# Side-chain replacements in a minibinder against Cu-Zn superoxide dismutase

Target, superoxide dismutase [Cu-Zn] from Gammaproteobacteria: MRNPTRSTVPALLVSATLISSSLAYANDSIDVDIYQATTEGRADALGAVTLEENEHGVLITTALNGLGPGPHGFHLHENPDCGPATKDGETTPAGAAGGHYDPDNTGSHKGPFSTEGHLGDLPRIHVGQEGKSEQTYLVPRLRMDDFRGRALVIHQGGDNYADEPQPLGGGGARVACGVVPGQ

Starting minibinder, 91 residues: SKLRKRMIAIPVRVKAENGEEVPTFKFPLPGVIVESTKVIVDKKGRLKINLLIEFSDGSVKELEVKTPRKLSDEELKEYVMDKIIEVVEAH

This is the structural model for those sequences.
Amino acid sequence: MRNPTRSTVPALLVSATLISSSLAYANDSIDVDIYQATTEGRADALGAVTLEENEHGVLITTALNGLGPGPHGFHLHENPDCGPATKDGETTPAGAAGGHYDPDNTGSHKGPFSTEGHLGDLPRIHVGQEGKSEQTYLVPRLRMDDFRGRALVIHQGGDNYADEPQPLGGGGARVACGVVPGQ
Amino acid sequence: SKLRKRMIAIPVRVKAENGEEVPTFKFPLPGVIVESTKVIVDKKGRLKINLLIEFSDGSVKELEVKTPRKLSDEELKEYVMDKIIEVVEAH
Repeated sequence: MRNPTRSTVPALLVSATLISSSLAYANDSIDVDIYQATTEGRADALGAVTLEENEHGVLITTALNGLGPGPHGFHLHENPDCGPATKDGETTPAGAAGGHYDPDNTGSHKGPFSTEGHLGDLPRIHVGQEGKSEQTYLVPRLRMDDFRGRALVIHQGGDNYADEPQPLGGGGARVACGVVPGQ
Repeated sequence: SKLRKRMIAIPVRVKAENGEEVPTFKFPLPGVIVESTKVIVDKKGRLKINLLIEFSDGSVKELEVKTPRKLSDEELKEYVMDKIIEVVEAH
């Protein structure tokens, strides 16, 4: 009958080190510098993506230029490295970033609000006719710690949030990348 | 409606064209991205909100929401939500 461990937790409830846990609503913000990704490595600066955590997830603000007009696939990739990678004699811009962040090993691309696909599959970005993206998105599935120590990658093509008719939403080539700082 | 049950309204502050920060909402939805791209507030507190509504099939619709008067936060939430539902369900 006795489960005294629950009543002995009061000392843990008074963990003053957490001081006003309401700080969970404080603005935790990261600016991620975004660069053109090439087979020679990082090139022109294209602006920044700002990440700002709130109680509902992470708010993503783009301030980018120098991209082609239209929608672009936009994903969190697992490695904090925007350098090229060579495999089988082919060099891929931002290949060192690895694949889409997929901590639950779902193995599928299902867009930013599905719970059944890559956690790193973010809302595609829109680029205007002048080559700019100045938009704000909320991603409710992620916390700031999911972004830390990863890379943001922008693809040449769009994203239909599926693996059909083309794998990974049809984004194709990686045209821009930025490293998200670790802790 | 089934869509209304899936909608979440997240309060945010956005900068209106006159520089004023205005409380409004983001509405994350499965398979649909809704983004506020422009907000105008007049001297009577009425809002004109431009929304970009992006569907997973790649199509995009723009929606302009004009409030008839100054609305409370709860009224604004319901007003904008109704307009979004109308567009999404017509797609």

The site on the target combines strands and loops. The strands contribute Asn54, Leu59, His126 and the run of Glu134, Gln135, Thr136, Tyr137 and Leu138. The loops add His56, Pro112, Phe113, Pro123, Arg124 and Tyr161.

Nothing here comes from the bench: every structure and every outcome is a computed prediction. Each variant is made from, and ranked against, the best design up to that point, called the parent.

## 1. K26V

Lys26 lies on strand 2 of the starting binder, which cannot be placed on the target with confidence, so its contacts are unknown. Modeling suggests that, upon K26V, the binder gains a great deal of affinity for the target.

Val26 rests against the target's Leu59, Thr136 and Tyr137. A compact, nonpolar side chain that favors strands probably suits this largely hydrophobic patch better than a long, charged one. This variant becomes the parent.

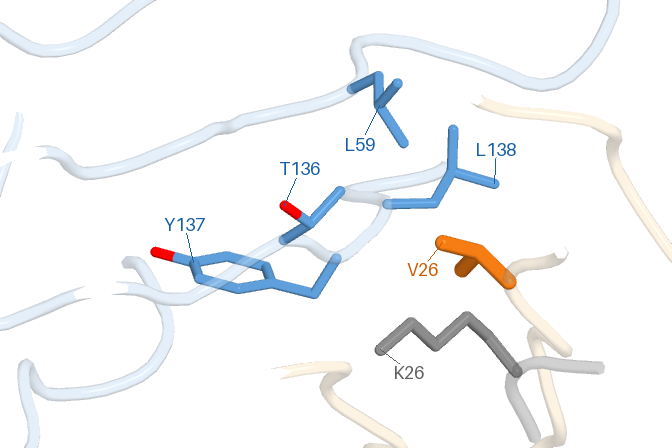
K26V with target Leu59, Thr136, Tyr137 and Leu138, showing the old side chain in gray, the new one in orange and the target's residues in blue. Each close-up shows one of several predicted models, with close polar atoms joined by dashes; the discussion ignores those that don't recur across predictions.

## 2. E35D

Glu35, on binder strand 3, hydrogen-bonds to target Gln135 and lies against Tyr137. With E35D, predicted affinity stays about where the parent has it.

Asp35 keeps both interactions and also packs against Gln135. Binder Ile33 gains contact with target Tyr137, while binder Val14 and Val26 lose touch with target Thr136 and Tyr137, respectively. Shortening the side chain while keeping its charge seems only to trade contacts. The parent is unchanged.

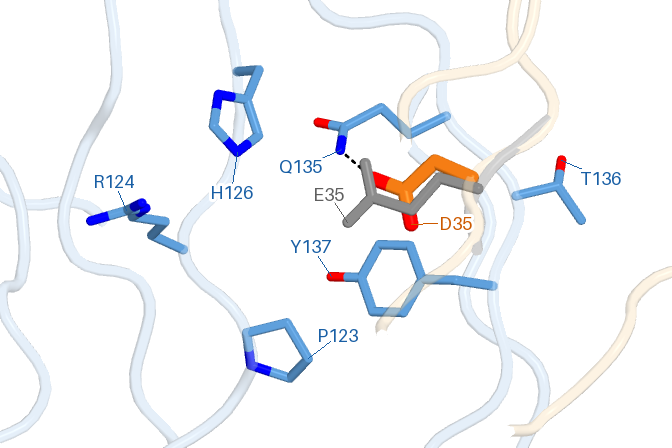
E35D with target Gln135, Thr136, Tyr137 and their neighbors.

## 3. L52K

Leu52, on binder strand 4, sits against target His126. Applied to the parent, L52K is predicted to disfavor binding.

Lys52 still reaches His126, but binder Glu54 loses its hydrogen bond to that ring, and binder Val14 parts from target Thr136. A flexible, charged side chain may support the histidine less well than leucine does. Leu52 stays.

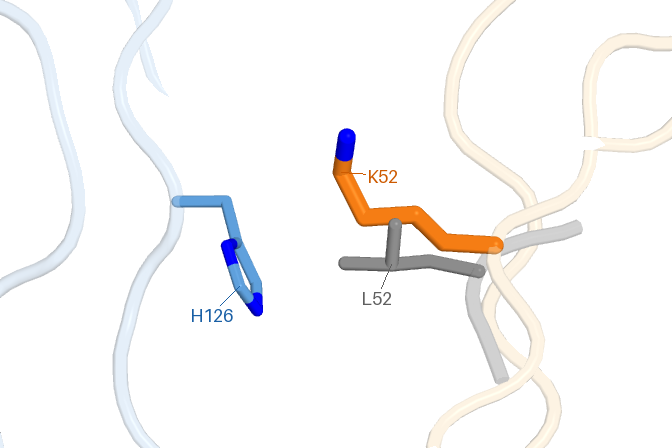
L52K beside target His126.

## 4. E35S

The parent still has Glu35, hydrogen-bonded to target Gln135 and in contact with Tyr137. All told, the E35S variant is expected to bind the target more strongly.

Ser35 keeps the hydrogen bond and fits against both residues. Binder Ile33 now meets target Tyr137 and binder Glu54 settles against target Arg124, though binder Val14 loses target Thr136. Aspartate produces much of the same rearrangement without benefit, so the gain plausibly comes from removing the negative charge or from the added Glu54 packing. E35S is carried forward with K26V.

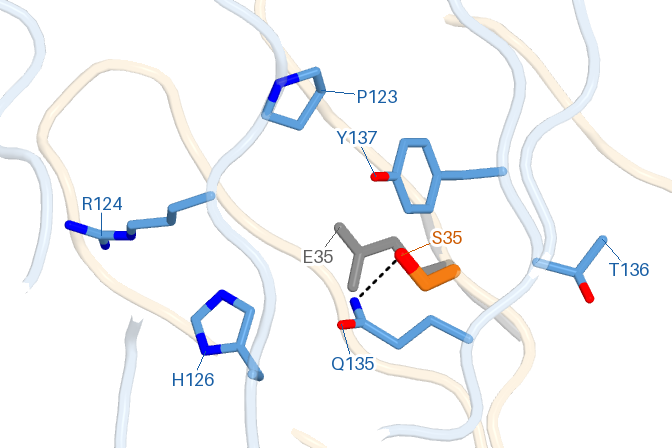
E35S with target Arg124, His126, Gln135 and Tyr137 among the residues drawn.

## 5. S36I

Ser36, on binder strand 3, forms a backbone-to-backbone hydrogen bond with target Thr136. In essence, S36I pushes predicted binding upward.

Ile36 makes the same bond, and the only contact change is that binder Ile8 leaves target His56, so the contacts do not explain the gain. One possibility is that a β-branched residue steadies the extended backbone needed to pair with the target's strand. The parent is now K26V/E35S/S36I.

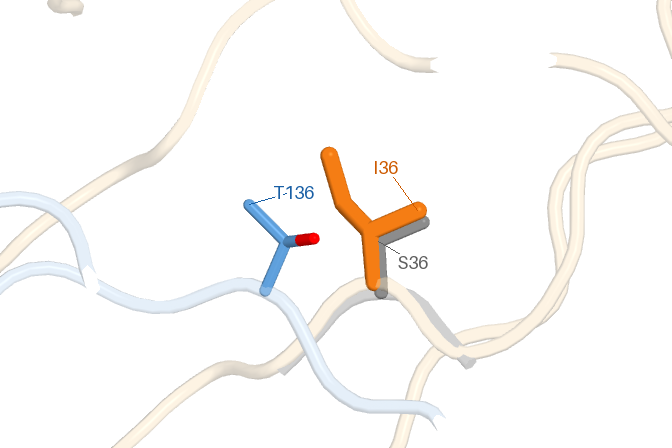
S36I beside target Thr136.

## 6. I40T

Ile40 lies farther along binder strand 3 and has no persistent contact with the target. Once I40T is made, the modeled interaction is preserved much as in the parent.

Thr40 does not engage the target either. Both residues are β-branched, and the added hydroxyl probably matters little away from the interface. The replacement is not kept.

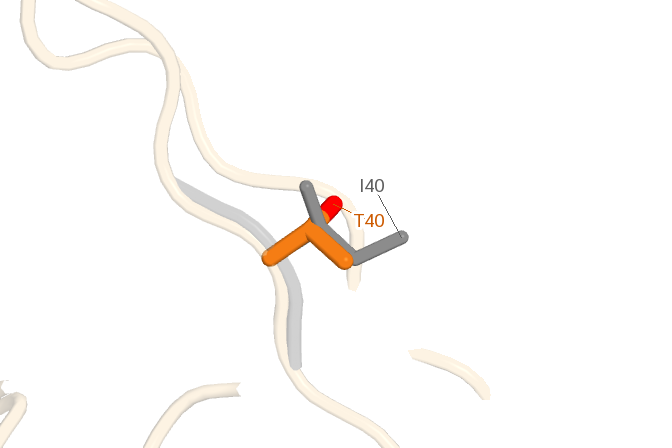
I40T, with no target residue near enough to be drawn.

## 7. V60W

Val60, on binder strand 5, only grazes target His126. Modeling suggests that, upon V60W, the binder retains about the same affinity.

Trp60 makes fuller contact with His126. There is apparently room for a large ring, but the extra contact brings no clear benefit, and the parent keeps Val60.

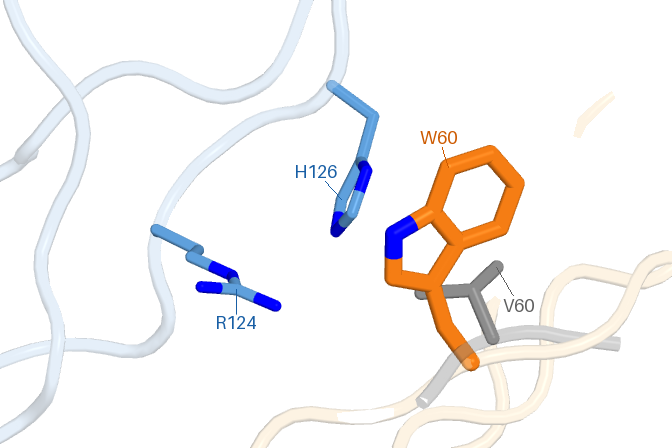
V60W with target Arg124 and His126.

## 8. V34L

Val34, on binder strand 3, makes marginal contact with target Thr136 and Tyr137. The computed status of V34L is affinity essentially retained from the parent.

Leu34 brushes the same residues just as lightly. Exchanging one aliphatic side chain for another likely changes little that the target encounters. Val34 stays.

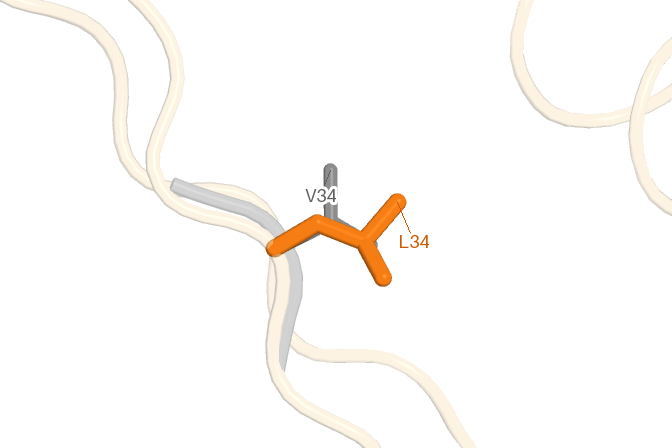
V34L, with no target residue within drawing range.

## 9. G58W

Gly58, on binder strand 5, hydrogen-bonds through its backbone to target Arg124. Applied to the parent, G58W disfavors binding in the prediction.

Trp58 keeps that bond and spreads over target Arg124, Asp159, Asn160 and Tyr161, so lost contacts are not the cause. The ring may cover polar groups that are better left solvated, or the binder's backbone may need a conformation that glycine adopts more easily. The parent keeps Gly58.

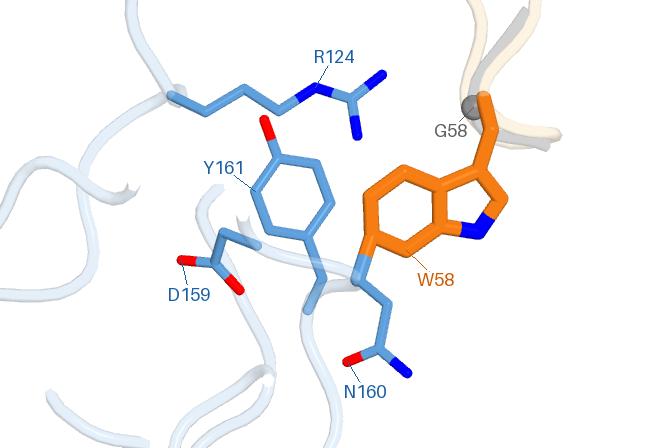
G58W with target Arg124, Asp159, Asn160 and Tyr161.

## 10. L52H

Binder Leu52 provides a nonpolar surface for target His126. Overall, the L52H variant is predicted to bind the target more weakly.

His52 has no lasting contact with the target. Taken with L52K, this suggests that the target's ring is better served by an aliphatic partner than by a polar or charged one. The replacement is dropped.

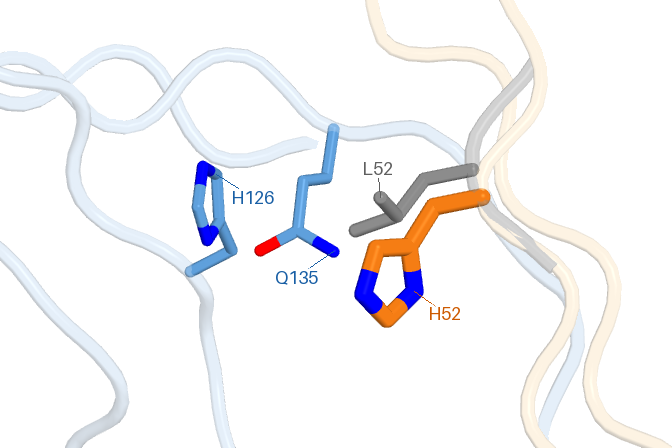
L52H with target His126 and Gln135.

## 11. S56Y

Ser56 sits in a binder loop, against target Phe113. On balance, S56Y moves predicted binding in neither direction.

Tyr56 also lies against Phe113, while the backbone of binder Gly58 loses its hydrogen bond to target Arg124. Any benefit from pairing the aromatic rings may be offset by that loss. Ser56 remains.

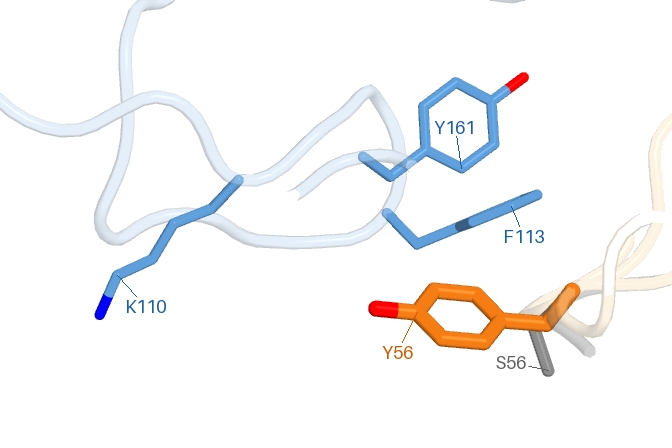
S56Y with target Lys110, Phe113 and Tyr161.

## 12. V60Q

Binder Val60 is at the fringe of the interface, just within reach of target His126. Once V60Q is made, the computed interaction with the target is undermined.

Gln60 touches His126 equally lightly, so the contacts offer no explanation. Since tryptophan is tolerated, the position may prefer a hydrophobic residue that sits well in a strand. The parent stands.

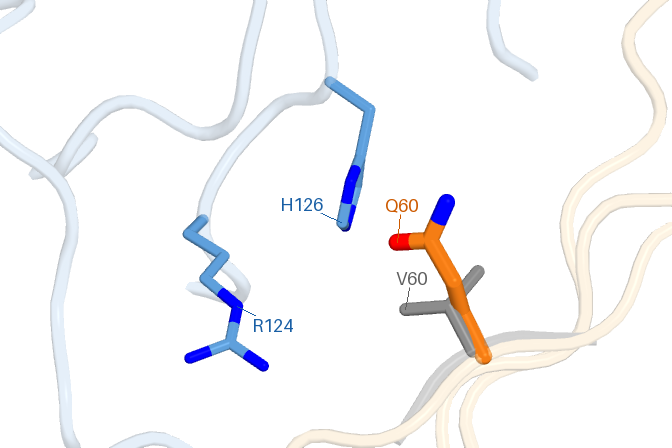
V60Q with target Arg124 and His126.

## 13. E54R

Glu54, on binder strand 4, forms a salt bridge with target Arg124, hydrogen-bonds to His126 and Tyr161, and lies against Arg124 and Tyr161. Modeling suggests that, upon E54R, the binder loses a great deal of affinity.

Arg54 is left with only a hydrogen bond to the Arg124 backbone, and binder Ser35 loses its bond to target Gln135. Reversing the charge puts one arginine beside another, which likely breaks up the polar network and disturbs the neighboring strand as well. Glu54 stays.

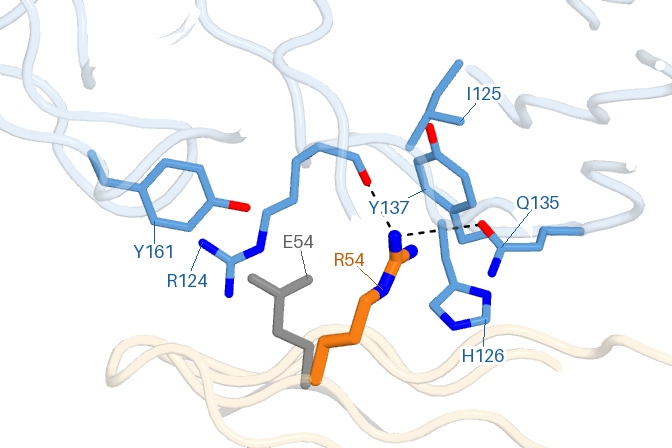
E54R with target Arg124, His126, Gln135, Tyr161 and nearby residues.

## 14. V26M

In the current parent, binder Val26 rests on target Leu59. For V26M, predicted affinity is roughly that of the parent.

Met26 keeps Leu59 and reaches target Tyr137, while binder Ser35 loses its contact with that tyrosine. The patch appears to accept nonpolar side chains of different shapes, which points to charge more than length as the drawback of the original lysine. The parent keeps Val26.

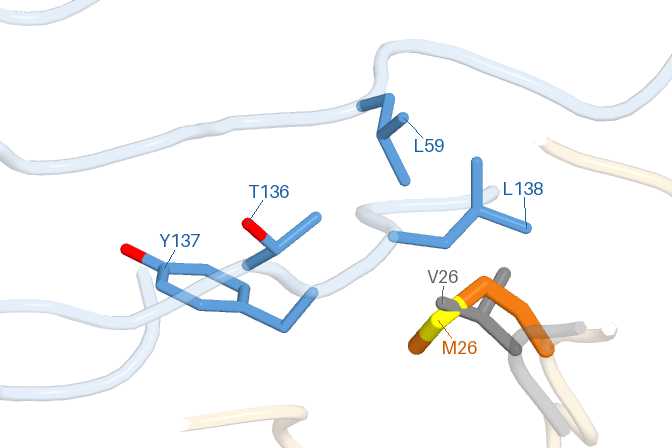
V26M with target Leu59, Thr136, Tyr137 and Leu138.

## 15. V34R

Binder Val34 skims target Thr136 and Tyr137. Applied to the parent, V34R is predicted to disfavor binding severely.

Arg34 has the same slight contacts, which leave the drop unexplained. Given that leucine is tolerated, a hydrophobic residue here may support the binder's own fold and hold strand 3 in position against the target. The replacement is not kept.

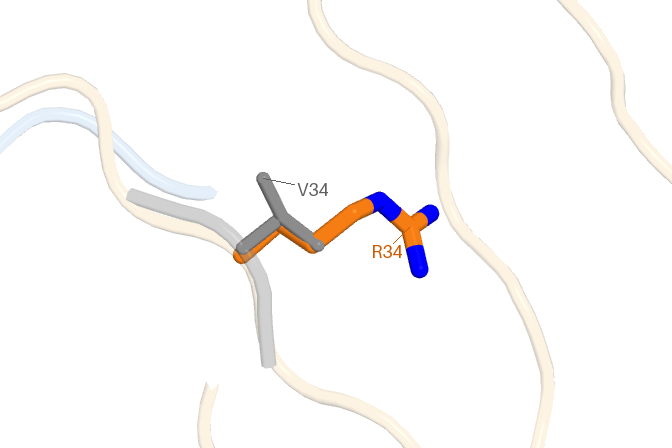
V34R, with no target residue close enough to appear.

## 16. E54L

The carboxylate of binder Glu54 links target Arg124, His126 and Tyr161. All told, the E54L variant is expected to bind the target more weakly.

Leu54 packs against target Pro123 and Tyr161 but forms no salt bridge or hydrogen bonds. The loss is smaller than with arginine, plausibly because leucine offers some packing and does not repel Arg124. The parent keeps Glu54.

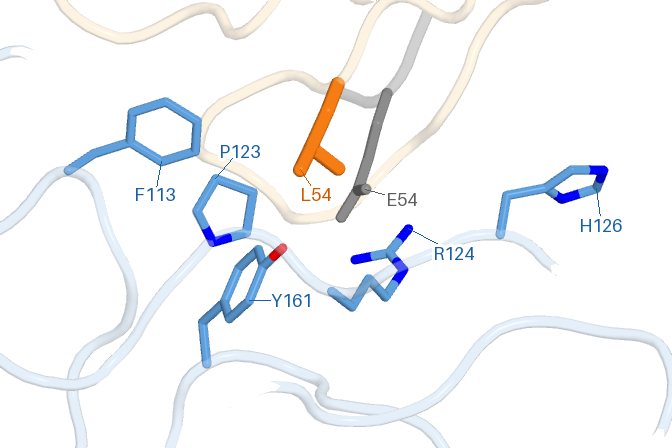
E54L with target Phe113, Pro123, Arg124, His126 and Tyr161.

## 17. G31Q

Gly31, in a binder loop, makes glancing contact with target Phe113. Basically, G31Q leaves predicted binding about where it is.

Gln31 engages Phe113 no more than glycine does, perhaps because the added side chain stays in solvent. It is not carried forward.

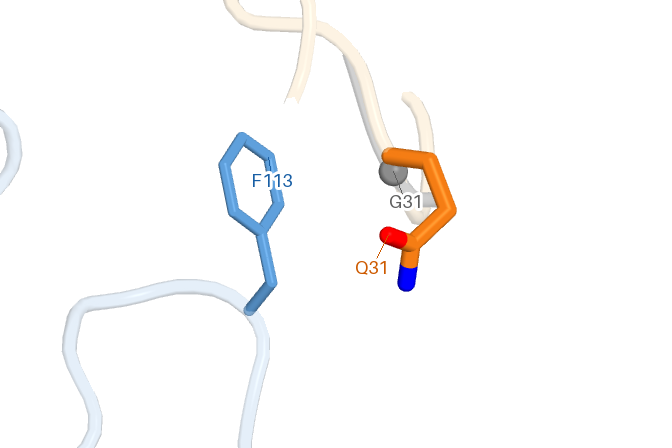
G31Q beside target Phe113.

## The best design and what the target wants

The best design overall is K26V/E35S/S36I: SKLRKRMIAIPVRVKAENGEEVPTFVFPLPGVIVSITKVIVDKKGRLKINLLIEFSDGSVKELEVKTPRKLSDEELKEYVMDKIIEVVEAH

Its interface is predicted with confidence, and its computed binding is far better than that of the start.

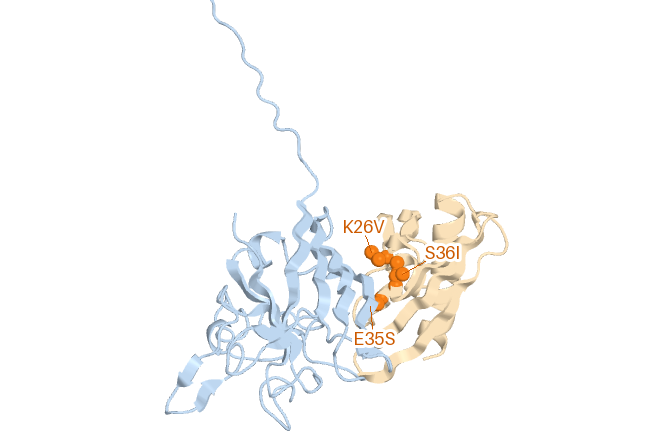
The final complex, with the target in pale blue, the binder in pale orange and the side chains of K26V/E35S/S36I as orange spheres.

The predictions favor nonpolar cover for the target's Leu59 and Leu138. Binder Val12 and Val26 meet Leu59, while binder Ile10 and Pro28 meet Leu138, with Ile10 also reaching target His56. At binder position 26, valine and methionine serve about equally, and lysine ranks far lower.

Along target residues 135 to 137, the predictions favor backbone pairing with binder strand 3. Small, neutral serine at position 35 outranks both acids while keeping the hydrogen bond to target Gln135, and isoleucine outranks serine at position 36. Nearby, binder Ile33 fits against target Phe113, Pro123 and Tyr137, and binder Ser56 also meets Phe113.

Around target Arg124, His126 and Tyr161, the favored binder residues are glutamate at position 54 for the salt bridge and hydrogen bonds, leucine at 52 against the histidine, and glycine at 58 with its backbone bonded to the arginine.

The predictions argue against losing the acid at binder position 54, above all to a positive charge, and against lysine or histidine at 52 and tryptophan at 58. Positions 34 and 60 fare best when hydrophobic even though they hardly meet the target: arginine at 34 carries a large predicted cost and glutamine at 60 a clear one. The replacements tried at 31, 40 and 56 make little predicted difference, and the tryptophans at 58 and 60 show that added contact alone need not raise predicted affinity.